The site on this target, a DUF6916 domain-containing protein from Azospirillaceae, posed a problem of mixed chemistry. Exposed valine, proline and isoleucine side chains lay among polar and charged groups on strands and loops. An antibody Fv had to cover the greasy patches without leaving their polar neighbours stripped of water and unpaired. Nothing was tested at the bench: all structures and effects on binding are model predictions.

Target sequence, possibly a single domain: MLDIVTRDMFFPHLDKKWVLEDGGGGYLELTLVKADPMHRTKIALVQRMPFLLIFRGPSDKIANEGTYNLSHPIVGTIEGVNVVPTMDLMDPDYPGARYYQVIFC

Starting Fv: VH: DVQLQESGPSLVKPSQTLSLTCSVTGDSVSKNFWSWIRKFPGNRLEYMGYVFSPEITFYNPSLKSRISITRDTSKNQYYLDLNSVTTEDTATYYCANSALNYWGQGTLVTVSA VL: DIVLTQSPATLSVTPGNSVSLSCRASQSIEDLLHWYQQKSHESPRLLIKAVSTRMSGIPSRFSGSGSGTDFTLSINSVETEDFGMYFCQQYKSDNYTFGGGTKLEIK

Co-folded model of the target and the binder:
Amino acid sequence: MLDIVTRDMFFPHLDKKWVLEDGGGGYLELTLVKADPMHRTKIALVQRMPFLLIFRGPSDKIANEGTYNLSHPIVGTIEGVNVVPTMDLMDPDYPGARYYQVIFC
Amino acid sequence: DVQLQESGPSLVKPSQTLSLTCSVTGDSVSKNFWSWIRKFPGNRLEYMGYVFSPEITFYNPSLKSRISITRDTSKNQYYLDLNSVTTEDTATYYCANSALNYWGQGTLVTVSA
Amino acid sequence: DIVLTQSPATLSVTPGNSVSLSCRASQSIEDLLHWYQQKSHESPRLLIKAVSTRMSGIPSRFSGSGSGTDFTLSINSVETEDFGMYFCQQYKSDNYTFGGGTKLEIK
């Protein structure tokens, strides 16, 4: 599943809500704010261009680094996604927001 | 392999609540978004809404005051409740997964006195 | 709401000929459009996602094109199993909408 996931699955859904789900009934609503190709990687033959996702989460709920299921109502659910807390983007419209990155190589 | 199956009454009287169940096999109701769609006589399709959790739902604005979509993760089922029905609610009702690529077989509900 | 207008409402074709079905959106929906087939007494079947990506098991005679507001489903060399209803659907907004459908029938 993860090896067939592409950036184009996410890019049309920038600024849309996604759900991060921990497999035990816990979940966190996130907003997709970046879906960027990873320019430094050169892959001659294989499957997919690497890409980076950045999600913005609420200030009052935290997802620790770990493996989660990532869901969208039209894209569906992508299981086993490694999610890592990352730097605040310092958006003045979202003070105190928490950010998470997902890299697909 | 995901399978969805609608169940519920085929006949409902005006002003009553239409209540349908979707039973899901091959996937967990707790891990996805789940949808209801209906098809009117004359082949018009209407997206009714989705549920992920009690806090994360969407309802078509045309139905907002009358519709509720809920789930029961222990039974692996989700539900449609449509209040105060009229003959205009006569349709075939479908449940479907997110991505709308797995659909139930559909159930015809007639609203008639 | 984003209105999808499909034309023609009915399309009669002799098997072996090719056809094009139109879907027009009331505002730009970028590439956020799906095509469905529904045969008599069956549930809708997702044929093509995101304008042009055929679903697994869909014959190569089906293809989709377009962007923005004007979209086309093409069927090259129509076969008898292709007759039925065809719907477009947008997902630009969370209030997904469907077109009114095109009935493909034998001439």
């Amino acid at each position: 599943m993860l090896d067939i996931v592409t950036r184009d699955m996410f890019f049309p859904h920038l600024d849309k809500k996604w759900v991060l789900e921990d497999g035990g009934g816990g979940y966190l609503e996130l907003t997709l704010v970046k879906a960027d190709p990873m320019h430094r990687t050169k892959i001659a033959l294989v499957q997919r261009m690497p890409f980076l996702l950045i999600f913005r989460g609420p200030s009052d709920k935290i997802a620790n680094e770990g493996t989660y299921n990532l869901s969208h109502p039209i894209v569906g659910t992508i299981e086993g996604v490694n999610v890592v807390p990352t730097m605040d983007l310092m958006d003045p419209d979202y003070p105190g927001a928490r950010y998470y990155q997902v890299i697909f190589c | 392999d995901v399978q969805l199956q609608e169940s519920g009454p085929s006949l409902v009287k005006p002003s009553q609540t239409l209540s349908l169940t979707c039973s899901v096999t091959g996937d967990s109701v707790s891990k996805n978004f789940w949808s209801w769609i209906r098809k009117f006589p004359g082949n018009r399709l209407e997206y009714m809404g989705y549920v992920f959790s009690p806090e994360i739902t969407f309802y078509n604005p045309s139905l907002k005051s009358r519709i509720s979509i809920t789930r029961d993760t222990s039974k692996n089922q989700y539900y449609l409740d449509l209040n105060s029905v009229t003959t205009e609610d006569t349709a075939t009702y479908y449940c479907a997964n997110s991505a709308l690529n797995y659909w139930g077989q559909g159930t015809l509900v007639t609203v008639s006195a | 709401d984003i209105v999808l207008t499909q034309s023609p409402a009915t399309l009669s074709v002799t098997p072996g000929n090719s056809v094009s079905l139109s879907c027009r959106a009331s505002q730009s929906i970028e590439d956020l459009l799906h095509w469905y087939q529904q045969k008599s007494h069956e549930s809708p079947r997702l044929l093509i996602k995101a304008v042009s990506t055929r679903m697994s098991g869909i014959p190569s005679r089906f293809s989709g094109s377009g962007s923005g507001t004007d979209f086309t489903l093409s069927i090259n060399s129509v076969e008898t199993e292709d007759f039925g209803m065809y719907f477009c659907q947008q997902y630009k907004s969370d209030n997904y909408t469907f077109g009114g459908g095109t009935k493909l029938e034998i001439k």

Numbering runs sequentially along each chain, and binder residues are marked heavy or light. Each round was compared with the parent sequence, the best design up to that point.

## Round 1: heavy 52 and light 32

Heavy F52Y with light L32D gave a large predicted loss. Heavy Phe52 had rested against target Val19, Glu21 and Tyr27, and light Leu32 against target Pro12. Adding a hydroxyl or a charge at these contacts may have been costly, but no reliable pose emerged, and neither substitution could be blamed alone.

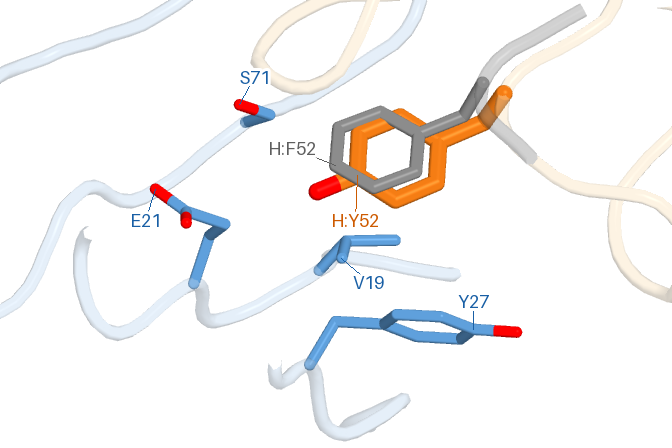
Heavy F52Y beside target Val19, Glu21 and Tyr27, with the old side chain gray, the new one orange and target residues blue. Here and below, any dashes link polar atoms that lie close in one sampled model; the text goes by what most predictions agree on, which may be fewer bonds.

## Round 2: light 32

Light L32Q left predicted affinity essentially unchanged and was not kept. Glutamine still lay against target Pro12 and added a hydrogen bond to its backbone. That bond may only have repaid the cost of taking the amide out of water.

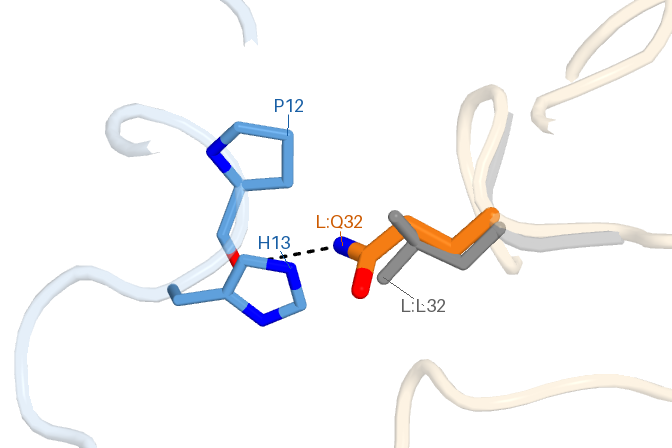
Light L32Q near target Pro12 and His13.

## Round 3: heavy 50

Heavy Y50W was expected to hurt binding. Tryptophan met target Pro73 as tyrosine had, but its surroundings shifted. New interactions included a salt bridge from heavy Lys31 to target Glu79, while hydrogen bonds from heavy Lys31 to target Ser71 and from heavy Asn32 to target Thr77 disappeared. The larger ring may have crowded the interface.

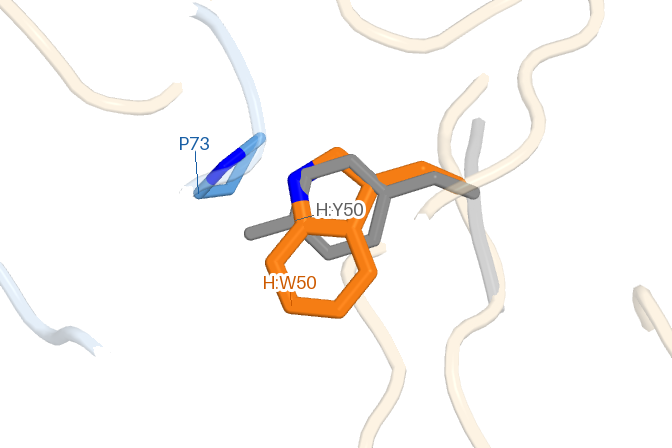
Heavy Y50W next to target Pro73.

## Round 4: heavy 52 and light 91

With heavy F52T and light Y91V, predicted affinity fell sharply. Small branched side chains replaced two rings, one covering target Val19, Glu21 and Tyr27, the other target His13 and Ile74. Lost coverage was a plausible cause, though the model could not place this variant confidently and the two effects were inseparable.

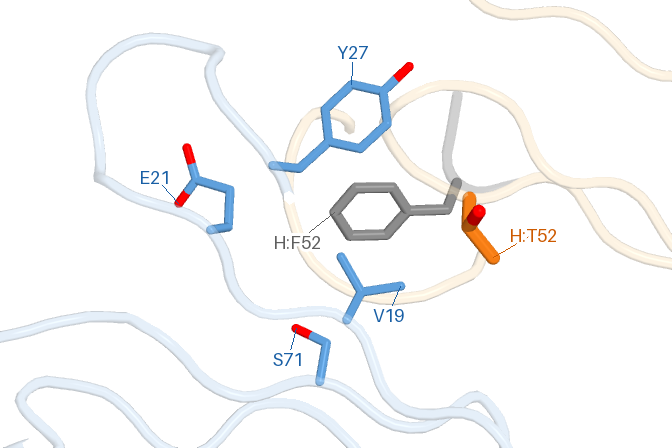
Heavy F52T, laid onto the parent's pose, with target Val19, Glu21 and Tyr27.

## Round 5: heavy 99

Heavy A99S had a neutral predicted effect, so the parent sequence stayed. Alanine's backbone had hydrogen-bonded to that of target Ile74, whereas serine only grazed the stretch from target Pro73 to Gly76. A new salt bridge between light Asp94 and target Lys16 may have compensated.

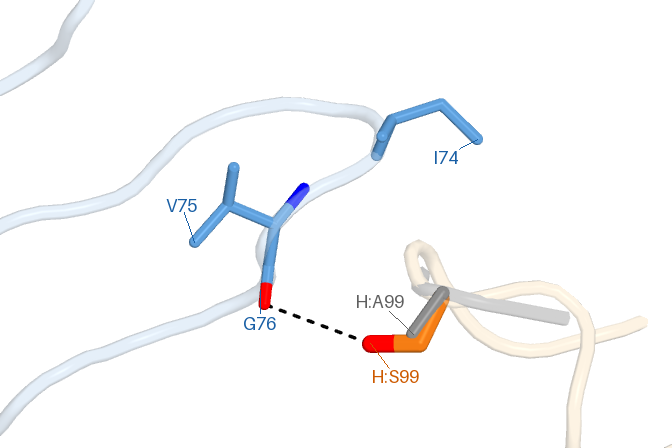
Heavy A99S alongside target Ile74, Val75 and Gly76.

## Round 6: heavy 52

Heavy F52M made the Fv less likely to bind, by the model. Methionine reached the same target residues, Val19, Glu21 and Tyr27, but heavy Lys31 lost its backbone bonds to target Ser71 and Thr77 as others formed nearby. A flexible chain probably supported this patch less well than a flat, rigid ring.

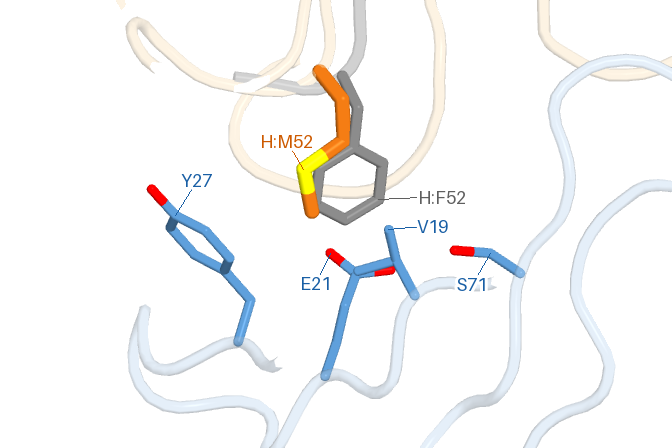
Heavy F52M among target Val19, Glu21, Tyr27 and Ser71.

## Round 7: heavy 53 and 100

Heavy S53A with heavy L100I produced a predicted gain, and both entered the parent sequence. Alanine gave up serine's hydrogen bond to target Tyr27 but stayed against it, and heavy Glu55 now packed there too. Isoleucine made less contact with target Ile74 than leucine had. A better fit around target Tyr27 was possible, but neither substitution was tried alone.

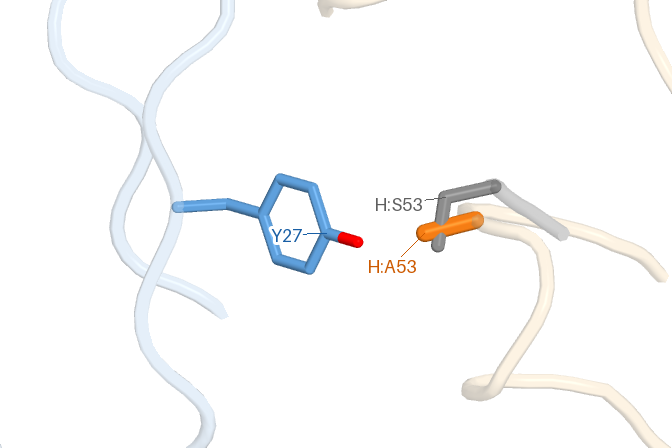
Heavy S53A next to target Tyr27.

## Round 8: light 55

Light M55L made no appreciable difference to predicted binding and was dropped. Neither side chain contacted the target consistently. Heavy Ala99 lost its backbone bonds to target Pro73 and Ile74, suggesting that those bonds contributed little.

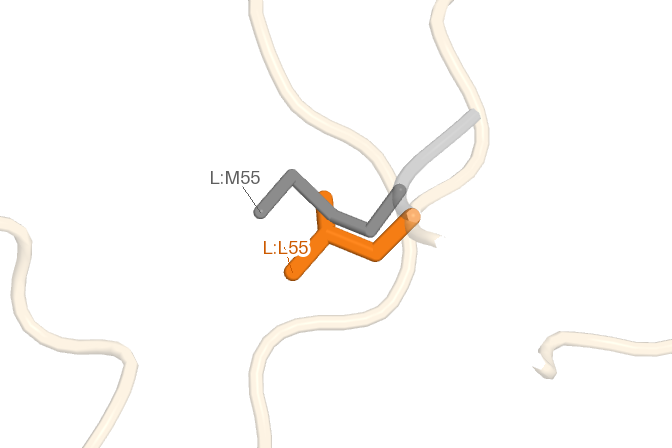
Light M55L, with no target residue close enough to be drawn.

## Round 9: light 91

For light Y91E, the predicted effect was negative. Glutamate retained tyrosine's contacts with target His13 and Ile74 and added a hydrogen bond to the histidine, while the heavy Ala99 backbone bonds vanished. Holding a carboxylate against nonpolar target Ile74 probably cost more than the new bond returned.

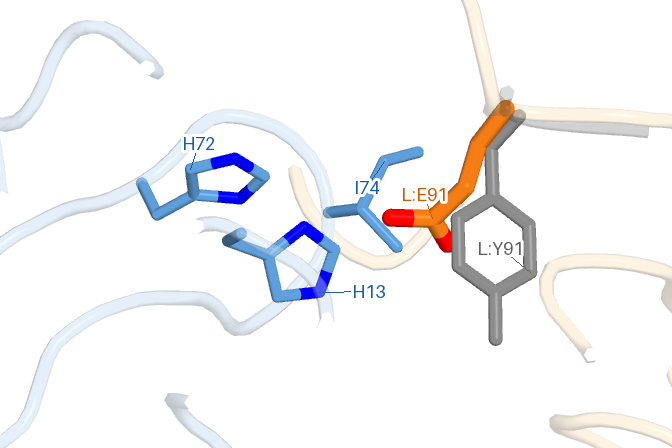
Light Y91E near target His13, His72 and Ile74.

## Round 10: heavy 33 and light 91

Heavy F33L with light Y91F was expected to hurt badly. Heavy Phe33 had spanned target Val19, Ser71, His72 and Pro73, a surface that leucine might not fill. Light position 91, beside target His13 and Ile74, lost only a hydroxyl. With no trustworthy pose and both changed together, the cause remained open.

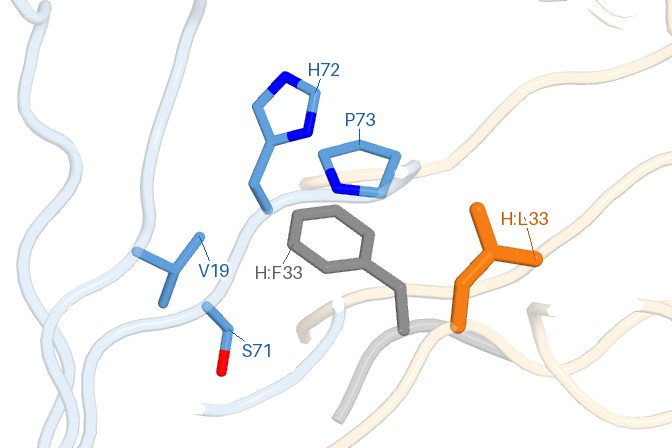
Heavy F33L with target Val19, Ser71, His72 and Pro73.

## Round 11: heavy 56

Heavy I56P brought a steep fall in predicted affinity. Isoleucine had lain across target Lys17, Val19 and Tyr27, and the variant had no dependable pose. Proline, which reaches less far and restricts the backbone, may have both removed packing and distorted CDR-H2.

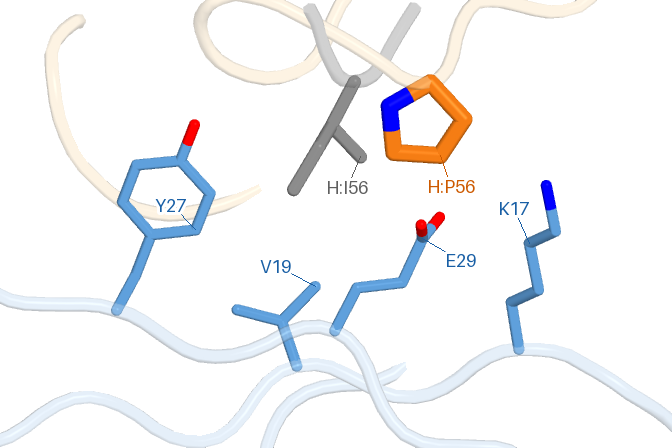
Heavy I56P near target Lys17, Val19, Tyr27 and Glu29.

## Round 12: heavy 99

Heavy A99P raised predicted affinity and was carried forward. Proline only brushed target Pro73 through Gly76, and alanine's backbone bonds were gone, as was the one from light Lys92 to target Lys16. However, heavy Ser98 gained hydrogen bonds to the backbone of target His72, Pro73 and Gly76. Proline may have stiffened CDR-H3 in a shape that presented its neighbour well.

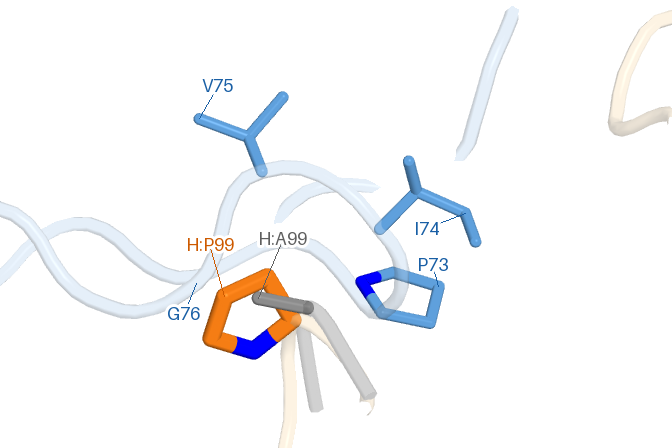
Heavy A99P alongside target Pro73, Ile74, Val75 and Gly76.

## Round 13: heavy 31

Heavy K31R led to a predicted loss despite conserving the charge. Lysine's backbone had bonded to target Ser71 and Thr77; arginine instead leaned on target Glu21, and the bond from heavy Asn32 to target Thr77 also broke. The broader guanidinium group perhaps pulled CDR-H1 out of position, outweighing new packing elsewhere.

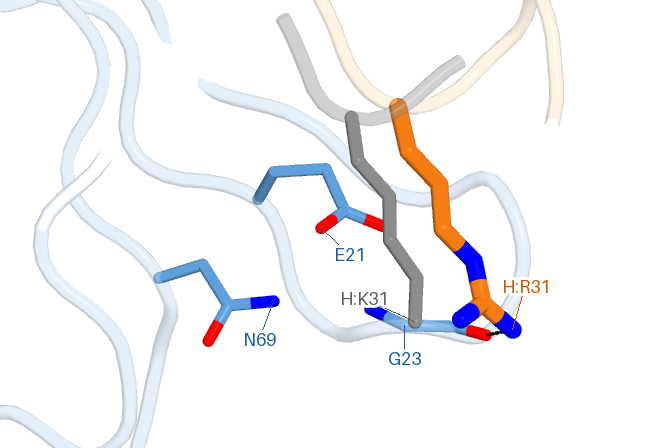
Heavy K31R near target Glu21, Gly23 and Asn69.

## Round 14: heavy 33

After heavy F33H, the Fv was far less likely to bind, by the model. Histidine touched the same target residues, Val19, Ser71, His72 and Pro73, although heavy Lys31 and Phe52 both lost hold of target Ser71. A smaller, polar ring was probably a poor match for the valine and proline, even with the same partners.

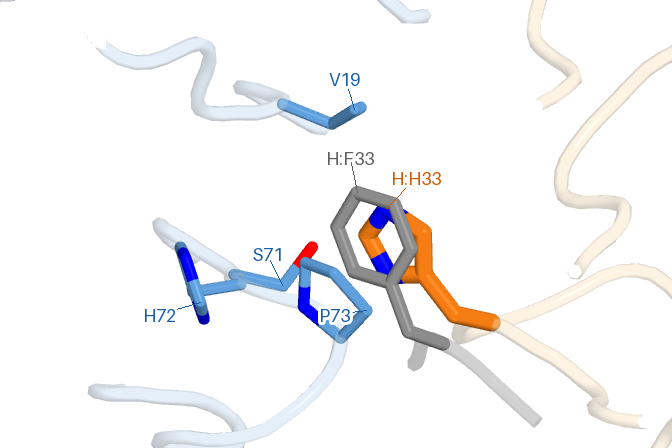
Heavy F33H among target Val19, Ser71, His72 and Pro73.

## Round 15: heavy 50

Heavy Y50L was expected to help and joined the parent sequence. Leucine preserved the contact with target Pro73. Heavy Pro99 settled against target Ile74 and light Lys92 regained its bond to target Lys16, while heavy Ser98 kept only its bond to target Pro73. Taken with the tryptophan result, this suggested that less bulk let the surrounding loops seat better.

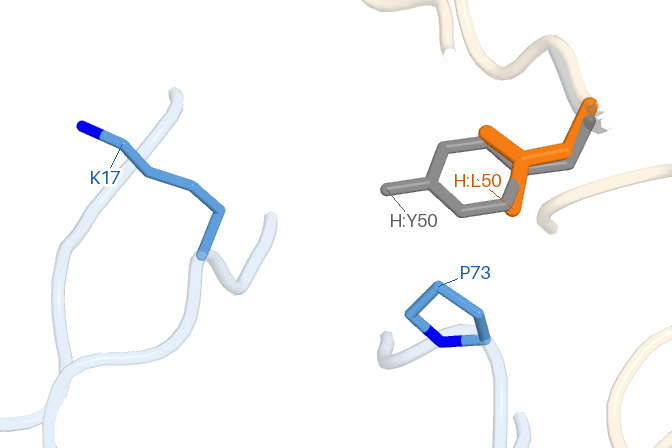
Heavy Y50L with target Lys17 and Pro73.

## Round 16: heavy 99

Heavy P99Y had a strongly negative predicted effect. Tyrosine extended proline's contact with target Ile74 to Val75 and Gly76, but heavy Ser98 lost its bond to target Pro73 and heavy Phe52 left target Ser71. Since alanine and serine had been tolerated, bulk was a likelier problem than flexibility alone.

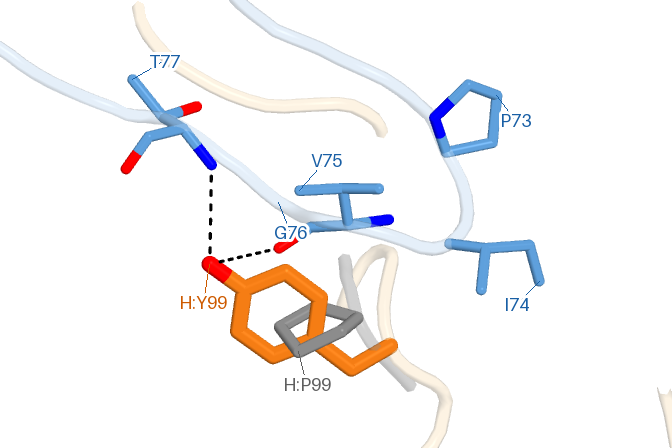
Heavy P99Y along the target stretch from Pro73 to Thr77.

## What the predictions favor

The best design came from round 15 and carried heavy Y50L, S53A, A99P and L100I. It had a confidently modelled interface and a large predicted gain over the start.

Final Fv: VH: DVQLQESGPSLVKPSQTLSLTCSVTGDSVSKNFWSWIRKFPGNRLEYMGLVFAPEITFYNPSLKSRISITRDTSKNQYYLDLNSVTTEDTATYYCANSPINYWGQGTLVTVSA VL: DIVLTQSPATLSVTPGNSVSLSCRASQSIEDLLHWYQQKSHESPRLLIKAVSTRMSGIPSRFSGSGSGTDFTLSINSVETEDFGMYFCQQYKSDNYTFGGGTKLEIK

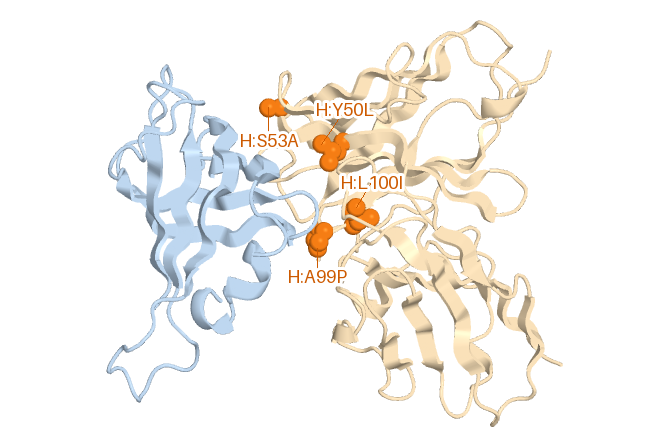
The whole final complex, with the target pale blue, the binder pale orange and side chains that differ from the start as orange spheres.

The predictions favored nonpolar cover over target Val19, Tyr27 and Pro73: phenylalanine at heavy 33 and 52, isoleucine at heavy 56 and a modest leucine at heavy 50. Beside target Ile74, they preferred compact proline at heavy 99 and tyrosine at light 91. Heavy Ala53 and Ile100 were supported only as a pair.

Around this core, the favored design kept hydrogen bonds from heavy Lys31 and Asn32 to the target strands, from heavy Glu55 to target Tyr27 and from heavy Ser98 to target Pro73. Light Lys92 and Asp94 engaged target Lys16.

The model disfavored bulky rings at heavy 50 and 99, histidine at heavy 33, methionine at heavy 52, proline at heavy 56, arginine at heavy 31 and glutamate at light 91. Overall, fit to the nonpolar surface appeared to matter more than an extra hydrogen bond.